The target was a DUF3768 domain-containing protein from Alphaproteobacteria.

Target sequence: MSPRLTIAELNDNFRKAFAPGTVVATRGVMALPEKVRERIVRKVRSFDDFTPDNDPHGEHDFGMIRDPDAGNIFWKIDYYDLDCEMGSPDPSDAAVTRRVLTIMLASEY

Starting antibody Fv, with heavy (HC) and light (LC) chains each numbered sequentially: VH: QVQLVQSGAEVKKPGSSVKVSCKASGGSDRPYSISWVRQAPGQGLEYLGEVDMKEGTTNYNKKFKGRVTITADKSTSTAYMELSSLRSEDTAVYYCARGFELGGNVLIPMGYWGQGTMVTVSS VL: DVVMTQSPLSLPVTLGQPASISCRSSQSLVDWFLNTNLNWFQQRPGQSPRRLIYKVSNRSSGVPDRFSGSGSGTDFTLKISRVEAEDVGVYYCMQDLERPHTFGQGTKLEIK

Computed backbone of the complex, before any changes:
Amino acid sequence: MSPRLTIAELNDNFRKAFAPGTVVATRGVMALPEKVRERIVRKVRSFDDFTPDNDPHGEHDFGMIRDPDAGNIFWKIDYYDLDCEMGSPDPSDAAVTRRVLTIMLASEY
Amino acid sequence: QVQLVQSGAEVKKPGSSVKVSCKASGGSDRPYSISWVRQAPGQGLEYLGEVDMKEGTTNYNKKFKGRVTITADKSTSTAYMELSSLRSEDTAVYYCARGFELGGNVLIPMGYWGQGTMVTVSS
Amino acid sequence: DVVMTQSPLSLPVTLGQPASISCRSSQSLVDWFLNTNLNWFQQRPGQSPRRLIYKVSNRSSGVPDRFSGSGSGTDFTLKISRVEAEDVGVYYCMQDLERPHTFGQGTKLEIK
Repeated sequence: MSPRLTIAELNDNFRKAFAPGTVVATRGVMALPEKVRERIVRKVRSFDDFTPDNDPHGEHDFGMIRDPDAGNIFWKIDYYDLDCEMGSPDPSDAAVTRRVLTIMLASEY
Repeated sequence: QVQLVQSGAEVKKPGSSVKVSCKASGGSDRPYSISWVRQAPGQGLEYLGEVDMKEGTTNYNKKFKGRVTITADKSTSTAYMELSSLRSEDTAVYYCARGFELGGNVLIPMGYWGQGTMVTVSS
Repeated sequence: DVVMTQSPLSLPVTLGQPASISCRSSQSLVDWFLNTNLNWFQQRPGQSPRRLIYKVSNRSSGVPDRFSGSGSGTDFTLKISRVEAEDVGVYYCMQDLERPHTFGQGTKLEIK
């Protein structure tokens, strides 16, 4: 029996590959020029700046990036049940969890 | 649990209008949309449009050339679909369906459906 | 508008045997964030439609694991590993990449 991935490993895999799970952006992010959005997506996928202050539970489920044109951008992974109505019963179990990564302007947080 | 209850069946004459209601109850308080889909007898499913129940933003299938108006009453969690200038081809069952929406993006479409409202257009 | 084409339109299947339904889109259903916006619905006789699968392969709550979805880009498949009597009905694929959202023509599954 193989060891199960941690929540942080599941989140890192999802953030880097945009799968499995769903990635969305807020209206403010979608209104940005295409080149700015592409730059933001690259920064989210390559994000690795987790510290005890910004990631106190070690889940790798939230981060901030800065963009010279768009300012501060947050990304966040939420854990839903399979119908996205309630929170996941067990975020460490991918079989019962729907991960959703949301990219948003700091002003929309 | 999410529940969508639609208004009752309607018999209409050509040239008139019909307004179908869809009351949503249950579920979480996150933003959602109500879509309207129809099905003529023996035929498939056809999207009419939708309304974001929080922001009131609508989208319409342009095939209907402005004959469809979709509205939301947030205080009663009720969406309405009005179809004007009715023709016999508009005879169908009209469904509402709830989807989960985040930031204007459809995350999960049409997860919960109403019971359908039969609209019959005949002279 | 994105055109969704299903095949076959009529699918008689022996009880207990597998079934496979194909859906093809007139353009890629992959969005900006690499989500693939293809969904499957089941409509049993006399009932409202029911969402089976969203975003290609994610089963809705209460959908048995004998239902599975796969595909990429423009070509998608719904499989039922062992058809049961309650699976009789019409199956629709639907894209929600662009508005208007569009459905395939439907595939009527029957037990022969």

Every structure and outcome here was predicted by computation, and none was measured.

## Mutant 1: LC N35S

We began with LC N35S, at a CDR-L1 asparagine that hydrogen-bonded to the backbone of target Val23. The predicted verdict was essentially unchanged binding, so the starting design remained the parent. Serine only grazed target Gly21, suggesting that the lost bond was dispensable.

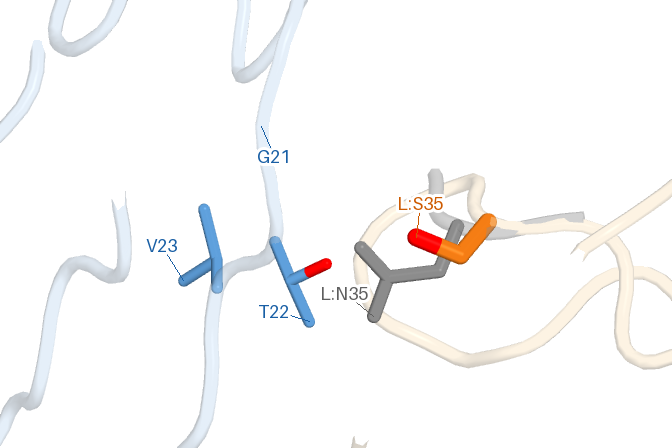
LC N35S near target Gly21, Thr22 and Val23, with the old side chain gray, the new one orange and target residues blue. Each close-up shows one of several predicted models, with close polar atoms joined by dashes; the text goes by what most predictions agree on, which may be fewer bonds.

## Mutant 2: HC G103A

HC G103A replaced a CDR-H3 glycine that just brushed target Ala25, Thr26 and Arg27. Predicted affinity rose greatly, and this became the parent. Alanine rested against target Val24 and Thr26, while a bond to the target's Ala25 backbone passed from HC Asn105 to HC Gly104. The added methyl probably filled space and steadied the loop.

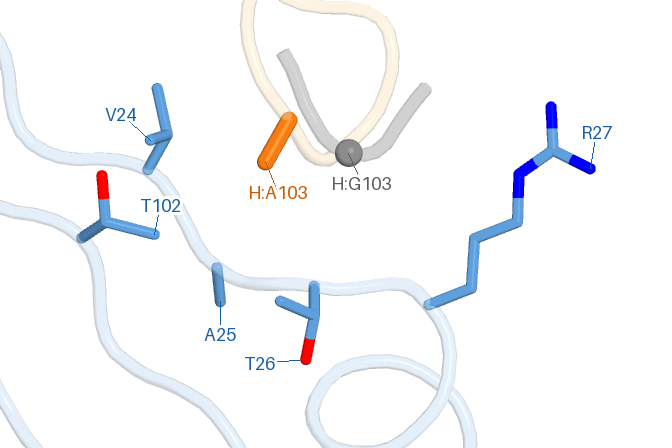
HC G103A beside target Val24, Ala25, Thr26 and Arg27.

## Mutant 3: HC R98E

HC R98E reversed the charge of a CDR-H3 arginine salt-bridged to target Glu85. The modelled complex was much looser than the parent's. Glutamate found no stable contact, and HC Ser28 also lost its bonds to target Glu85. That acidic residue apparently needed a positive partner.

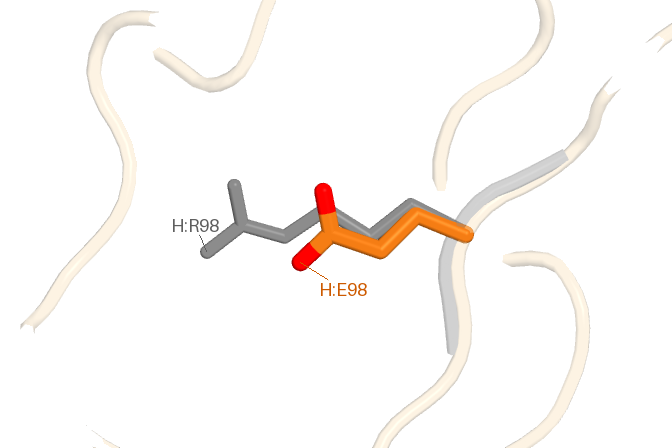
HC R98E, with the old binder overlaid on the new pose and no target residue near enough to draw.

## Mutant 4: HC N105S, LC F33L

HC N105S changed a CDR-H3 residue with no lasting contact, while LC F33L replaced a CDR-L1 ring lying against target Val23, Val24, Ala25, Met30 and Val41. The pair was about neutral for predicted binding, and the parent stayed. Serine reached target Val24 and leucine gave up target Met30 and Val41, so gains and losses may have cancelled.

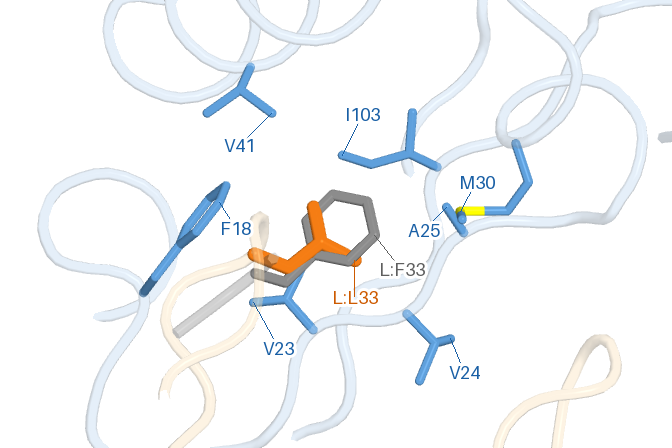
LC F33L among target Val23, Val24, Ala25, Met30 and Val41.

## Mutant 5: HC R30K, LC F33W

LC F33W enlarged that same ring, and HC R30K replaced a CDR-H1 arginine that touched target Tyr80 and bonded to the target's Cys84 backbone. This mutant was predicted to perform worse than the parent. Tryptophan added target Val29 and Ile103 but left Val24, and lysine lost the backbone bond. Either replacement could have been responsible.

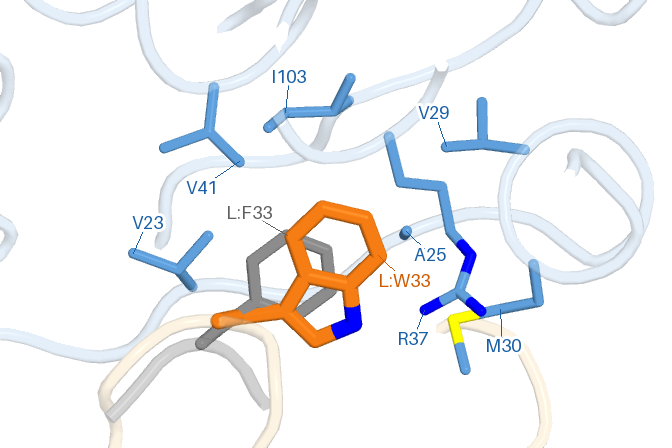
LC F33W among target Val23, Val29, Met30, Val41 and Ile103.

## Mutant 6: LC Y54E, LC K55Q

LC Y54E replaced a framework tyrosine bonded to the target's Leu82 backbone and Arg98, while LC K55Q changed a CDR-L2 lysine touching target Thr22. The computed verdict was sharply reduced binding. Glutamate salt-bridged to target Arg98 and glutamine bonded to target Thr22, but these perhaps could not offset the missing tyrosine and shifted CDR-H3 contacts.

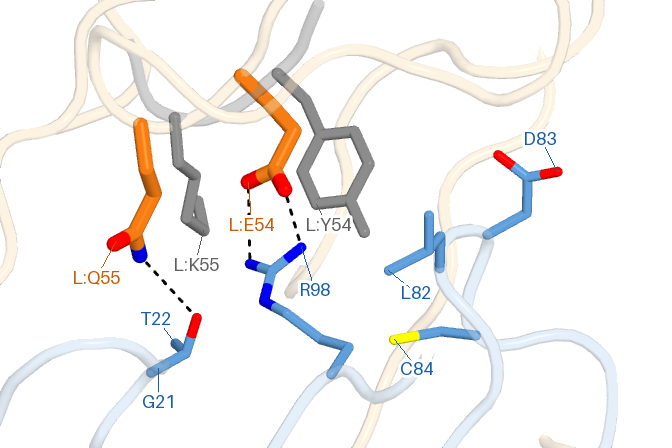
LC Y54E and K55Q near target Thr22, Leu82 and Arg98.

## Mutant 7: HC R30L

HC R30L alone removed the arginine contacting target Tyr80 and Cys84. Predicted affinity fell below the parent's. Leucine lay against target Tyr80, Glu85 and Met86, but the bond to the target's backbone vanished. Nonpolar contact seemed a poor substitute for hydrogen bonding here.

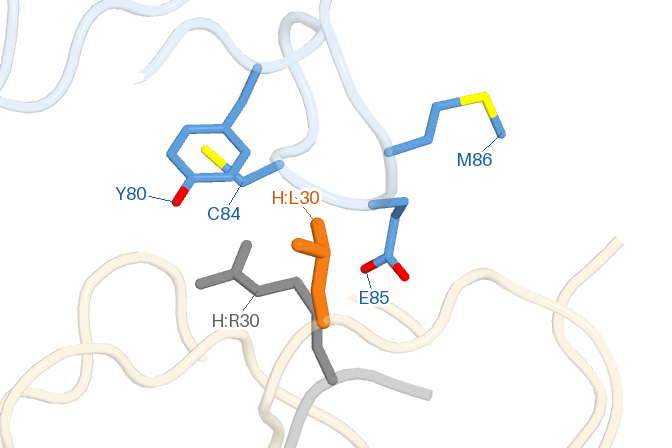
HC R30L beside target Tyr80, Cys84, Glu85 and Met86.

## Mutant 8: LC W32R

LC W32R replaced a CDR-L1 tryptophan resting on target Arg37, Glu38 and Val41. The complex was expected to be looser than the parent's. The new arginine touched target Met30 but sat near target Arg37, probably adding repulsion to the loss of aromatic packing.

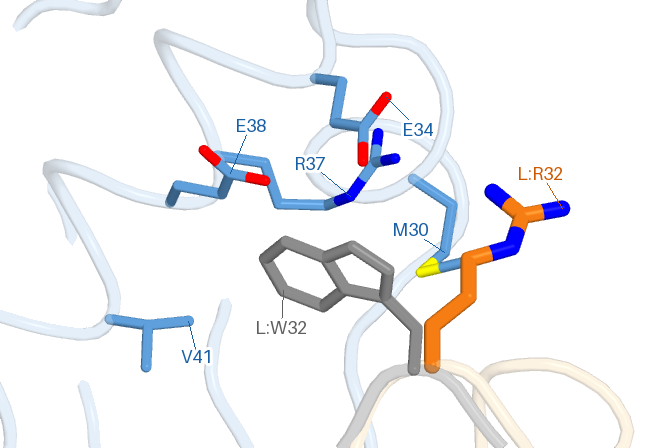
LC W32R near target Met30, Arg37, Glu38 and Val41.

## Mutant 9: HC R98G, LC S61G

HC R98G replaced the arginine paired with target Glu85, and LC S61G a CDR-L2 serine hydrogen-bonded to target Asp83. Together they were a large downgrade to predicted binding. The binder could not be placed reliably, so blaming the loss of those polar side chains remained conjecture.

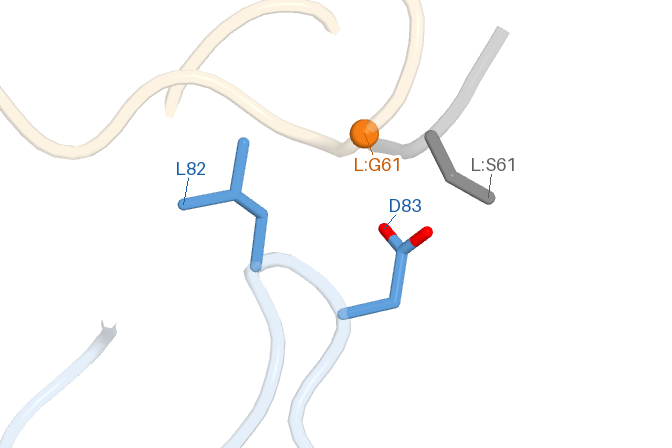
LC S61G with target Leu82 and Asp83.

## Mutant 10: HC I108K, LC R59Y

HC I108K changed a CDR-H3 isoleucine touching target Cys84, and LC R59Y a CDR-L2 residue whose backbone bonded to target Arg98. In prediction, the mutant performed far worse than the parent. Lysine kept its predecessor's contact and bonded to the target's Asp83 backbone, while tyrosine found no steady partner. Burying a charge may have been costly, but neither replacement was tested alone.

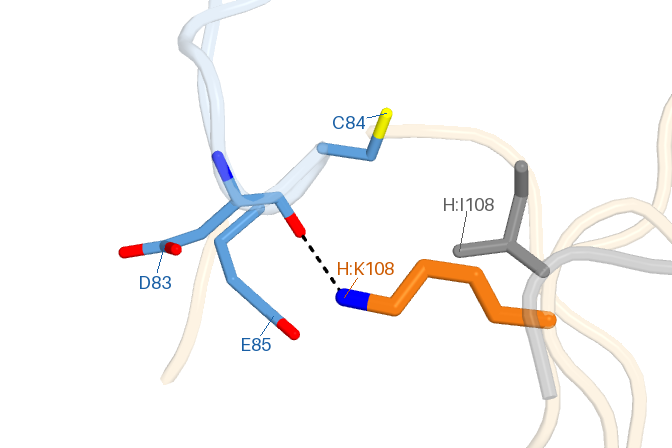
HC I108K beside target Asp83, Cys84 and Glu85.

## Mutant 11: HC I108T, LC F33L

HC I108T changed that isoleucine on target Cys84, while LC F33L again removed the ring spanning target Val23 to Ala25, Met30 and Val41. The predicted verdict was improved binding, and both were carried forward. Threonine kept target Cys84, and leucine kept target Val23 to Ala25. A small polar residue may have suited this target loop, though LC F33L's earlier tie involved another partner and could not settle the credit.

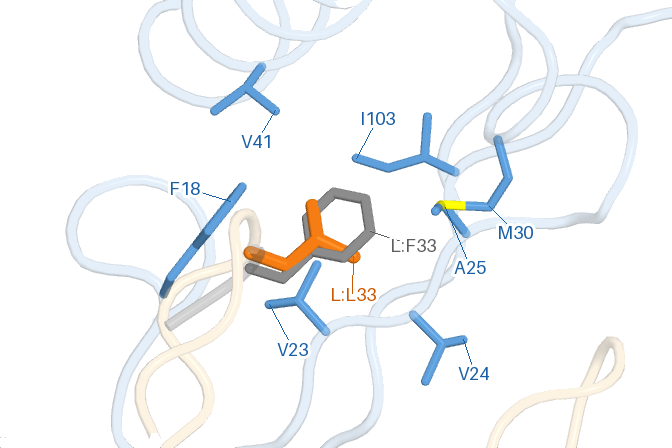
LC F33L near target Phe18, Val23, Val24 and Ala25.

## Mutant 12: LC L34F

LC L34F enlarged a CDR-L1 leucine touching target Phe18. Computed affinity roughly matched that of the parent, which stayed. Phenylalanine kept the contact and reached target Arg45, but the extra surface apparently added little.

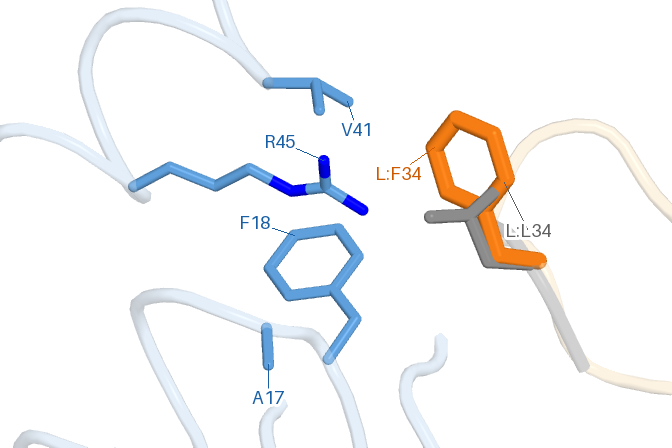
LC L34F beside target Phe18 and Arg45.

## Mutant 13: HC R30N, HC F100D

HC R30N replaced the arginine now bonded to the target's Tyr80 and Glu85 backbone, and HC F100D a CDR-H3 ring against target Cys84 and Glu85. This was a downgrade to modelled binding. Asparagine bonded only to the target's Cys84 backbone, and aspartate sat near target Glu85. Shorter reach and repulsion could both have contributed.

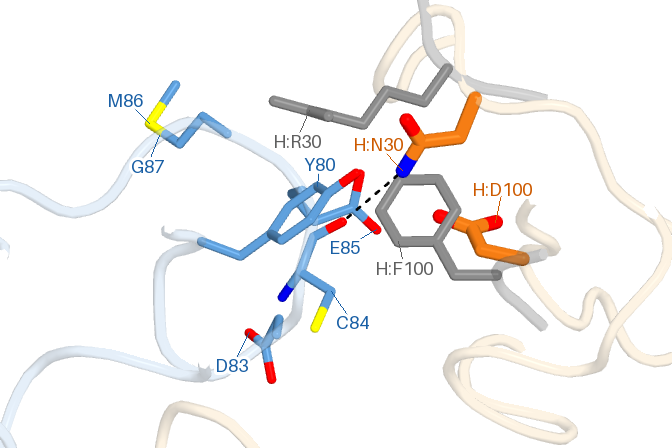
HC R30N and F100D near target Tyr80, Cys84 and Glu85.

## Mutant 14: HC R30Y, HC L107Y

HC R30Y changed the same arginine at target Tyr80 and Glu85, and HC L107Y a CDR-H3 leucine touching target Cys84 and Val100. The mutant was predicted to fare far worse than the parent. HC Tyr30 spread over target Tyr80 and Cys84 to Met86 without hydrogen bonds. HC Tyr107 touched target Val24 and Val100, its backbone bonding to target Arg98. Lost arginine bonds or added bulk may have outweighed those gains.

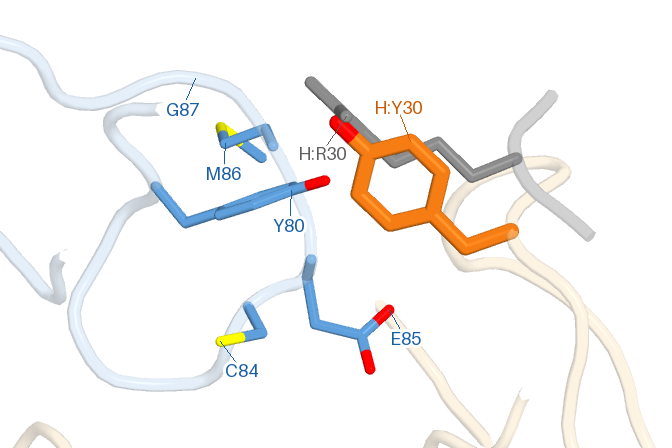
HC R30Y beside target Tyr80, Cys84, Glu85 and Met86.

## Mutant 15: HC F100L, HC L102K

In CDR-H3, HC F100L replaced the ring on target Cys84 and Glu85, and HC L102K a leucine on target Tyr80. The computed verdict was improved binding, making this the parent. HC Leu100 preserved the ring's contacts, while HC Lys102 salt-bridged to the target's Asp78, bonded to its Tyr80 and lay along its Tyr80 and Val100. The charge pair was a plausible cause, though never isolated.

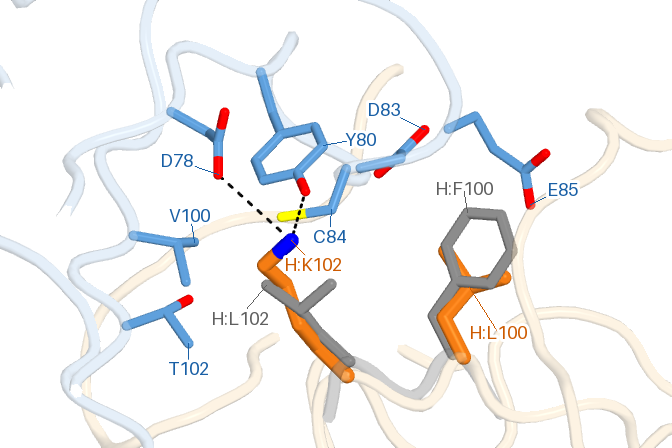
HC F100L and L102K among target Asp78, Tyr80, Cys84, Glu85 and Val100.

## Mutant 16: HC N105I, LC W32P

HC N105I replaced an asparagine now touching target Val24 and bonded to the target's Ala25 backbone. LC W32P removed the tryptophan covering target Ala25, Met30, Arg37 and Val41. Predicted affinity decreased relative to the parent. Isoleucine kept only target Val24 and proline only target Met30, so both losses may have mattered.

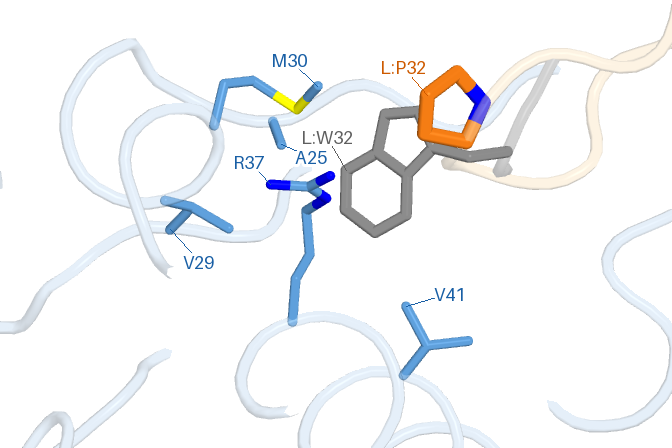
LC W32P near target Ala25, Met30, Arg37 and Val41.

## The final design

Mutant 15 ranked best, carrying HC F100L, L102K, G103A and I108T with LC F33L. It was predicted to bind far better than the start, through a confidently modelled interface.

Final sequence: VH: QVQLVQSGAEVKKPGSSVKVSCKASGGSDRPYSISWVRQAPGQGLEYLGEVDMKEGTTNYNKKFKGRVTITADKSTSTAYMELSSLRSEDTAVYYCARGLEKAGNVLTPMGYWGQGTMVTVSS VL: DVVMTQSPLSLPVTLGQPASISCRSSQSLVDWLLNTNLNWFQQRPGQSPRRLIYKVSNRSSGVPDRFSGSGSGTDFTLKISRVEAEDVGVYYCMQDLERPHTFGQGTKLEIK

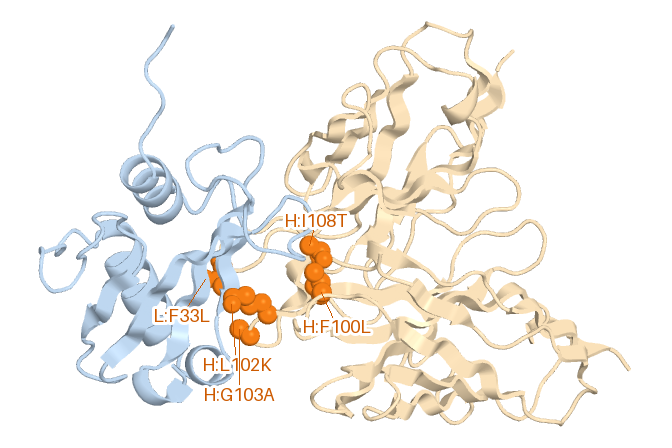
The final complex, with the target pale blue, the binder pale orange and side chains differing from the start as orange spheres.

So what did the predictions favor? Along the target's acidic stretch, they favored positive charges and hydrogen bonds: HC Arg98 at target Glu85, HC Arg30 at target Tyr80 and the nearby backbone, and probably HC Lys102 at target Asp78. LC Arg51 and Ser61 held target Asp83, and LC Tyr54 the neighboring backbone. Around target Cys84 sat modest, uncharged side chains, HC Leu100, Leu107 and Thr108.

On the target's more hydrophobic strand and helices, they favored small HC Ala103 at target Thr26 and broad LC Trp32 across target Met30, Arg37 and Val41, with leucine sufficient at LC position 33.

They argued against acids facing target Glu85, positive charge beside target Arg37, and trading the hydrogen bonds of HC Arg30 for packing alone.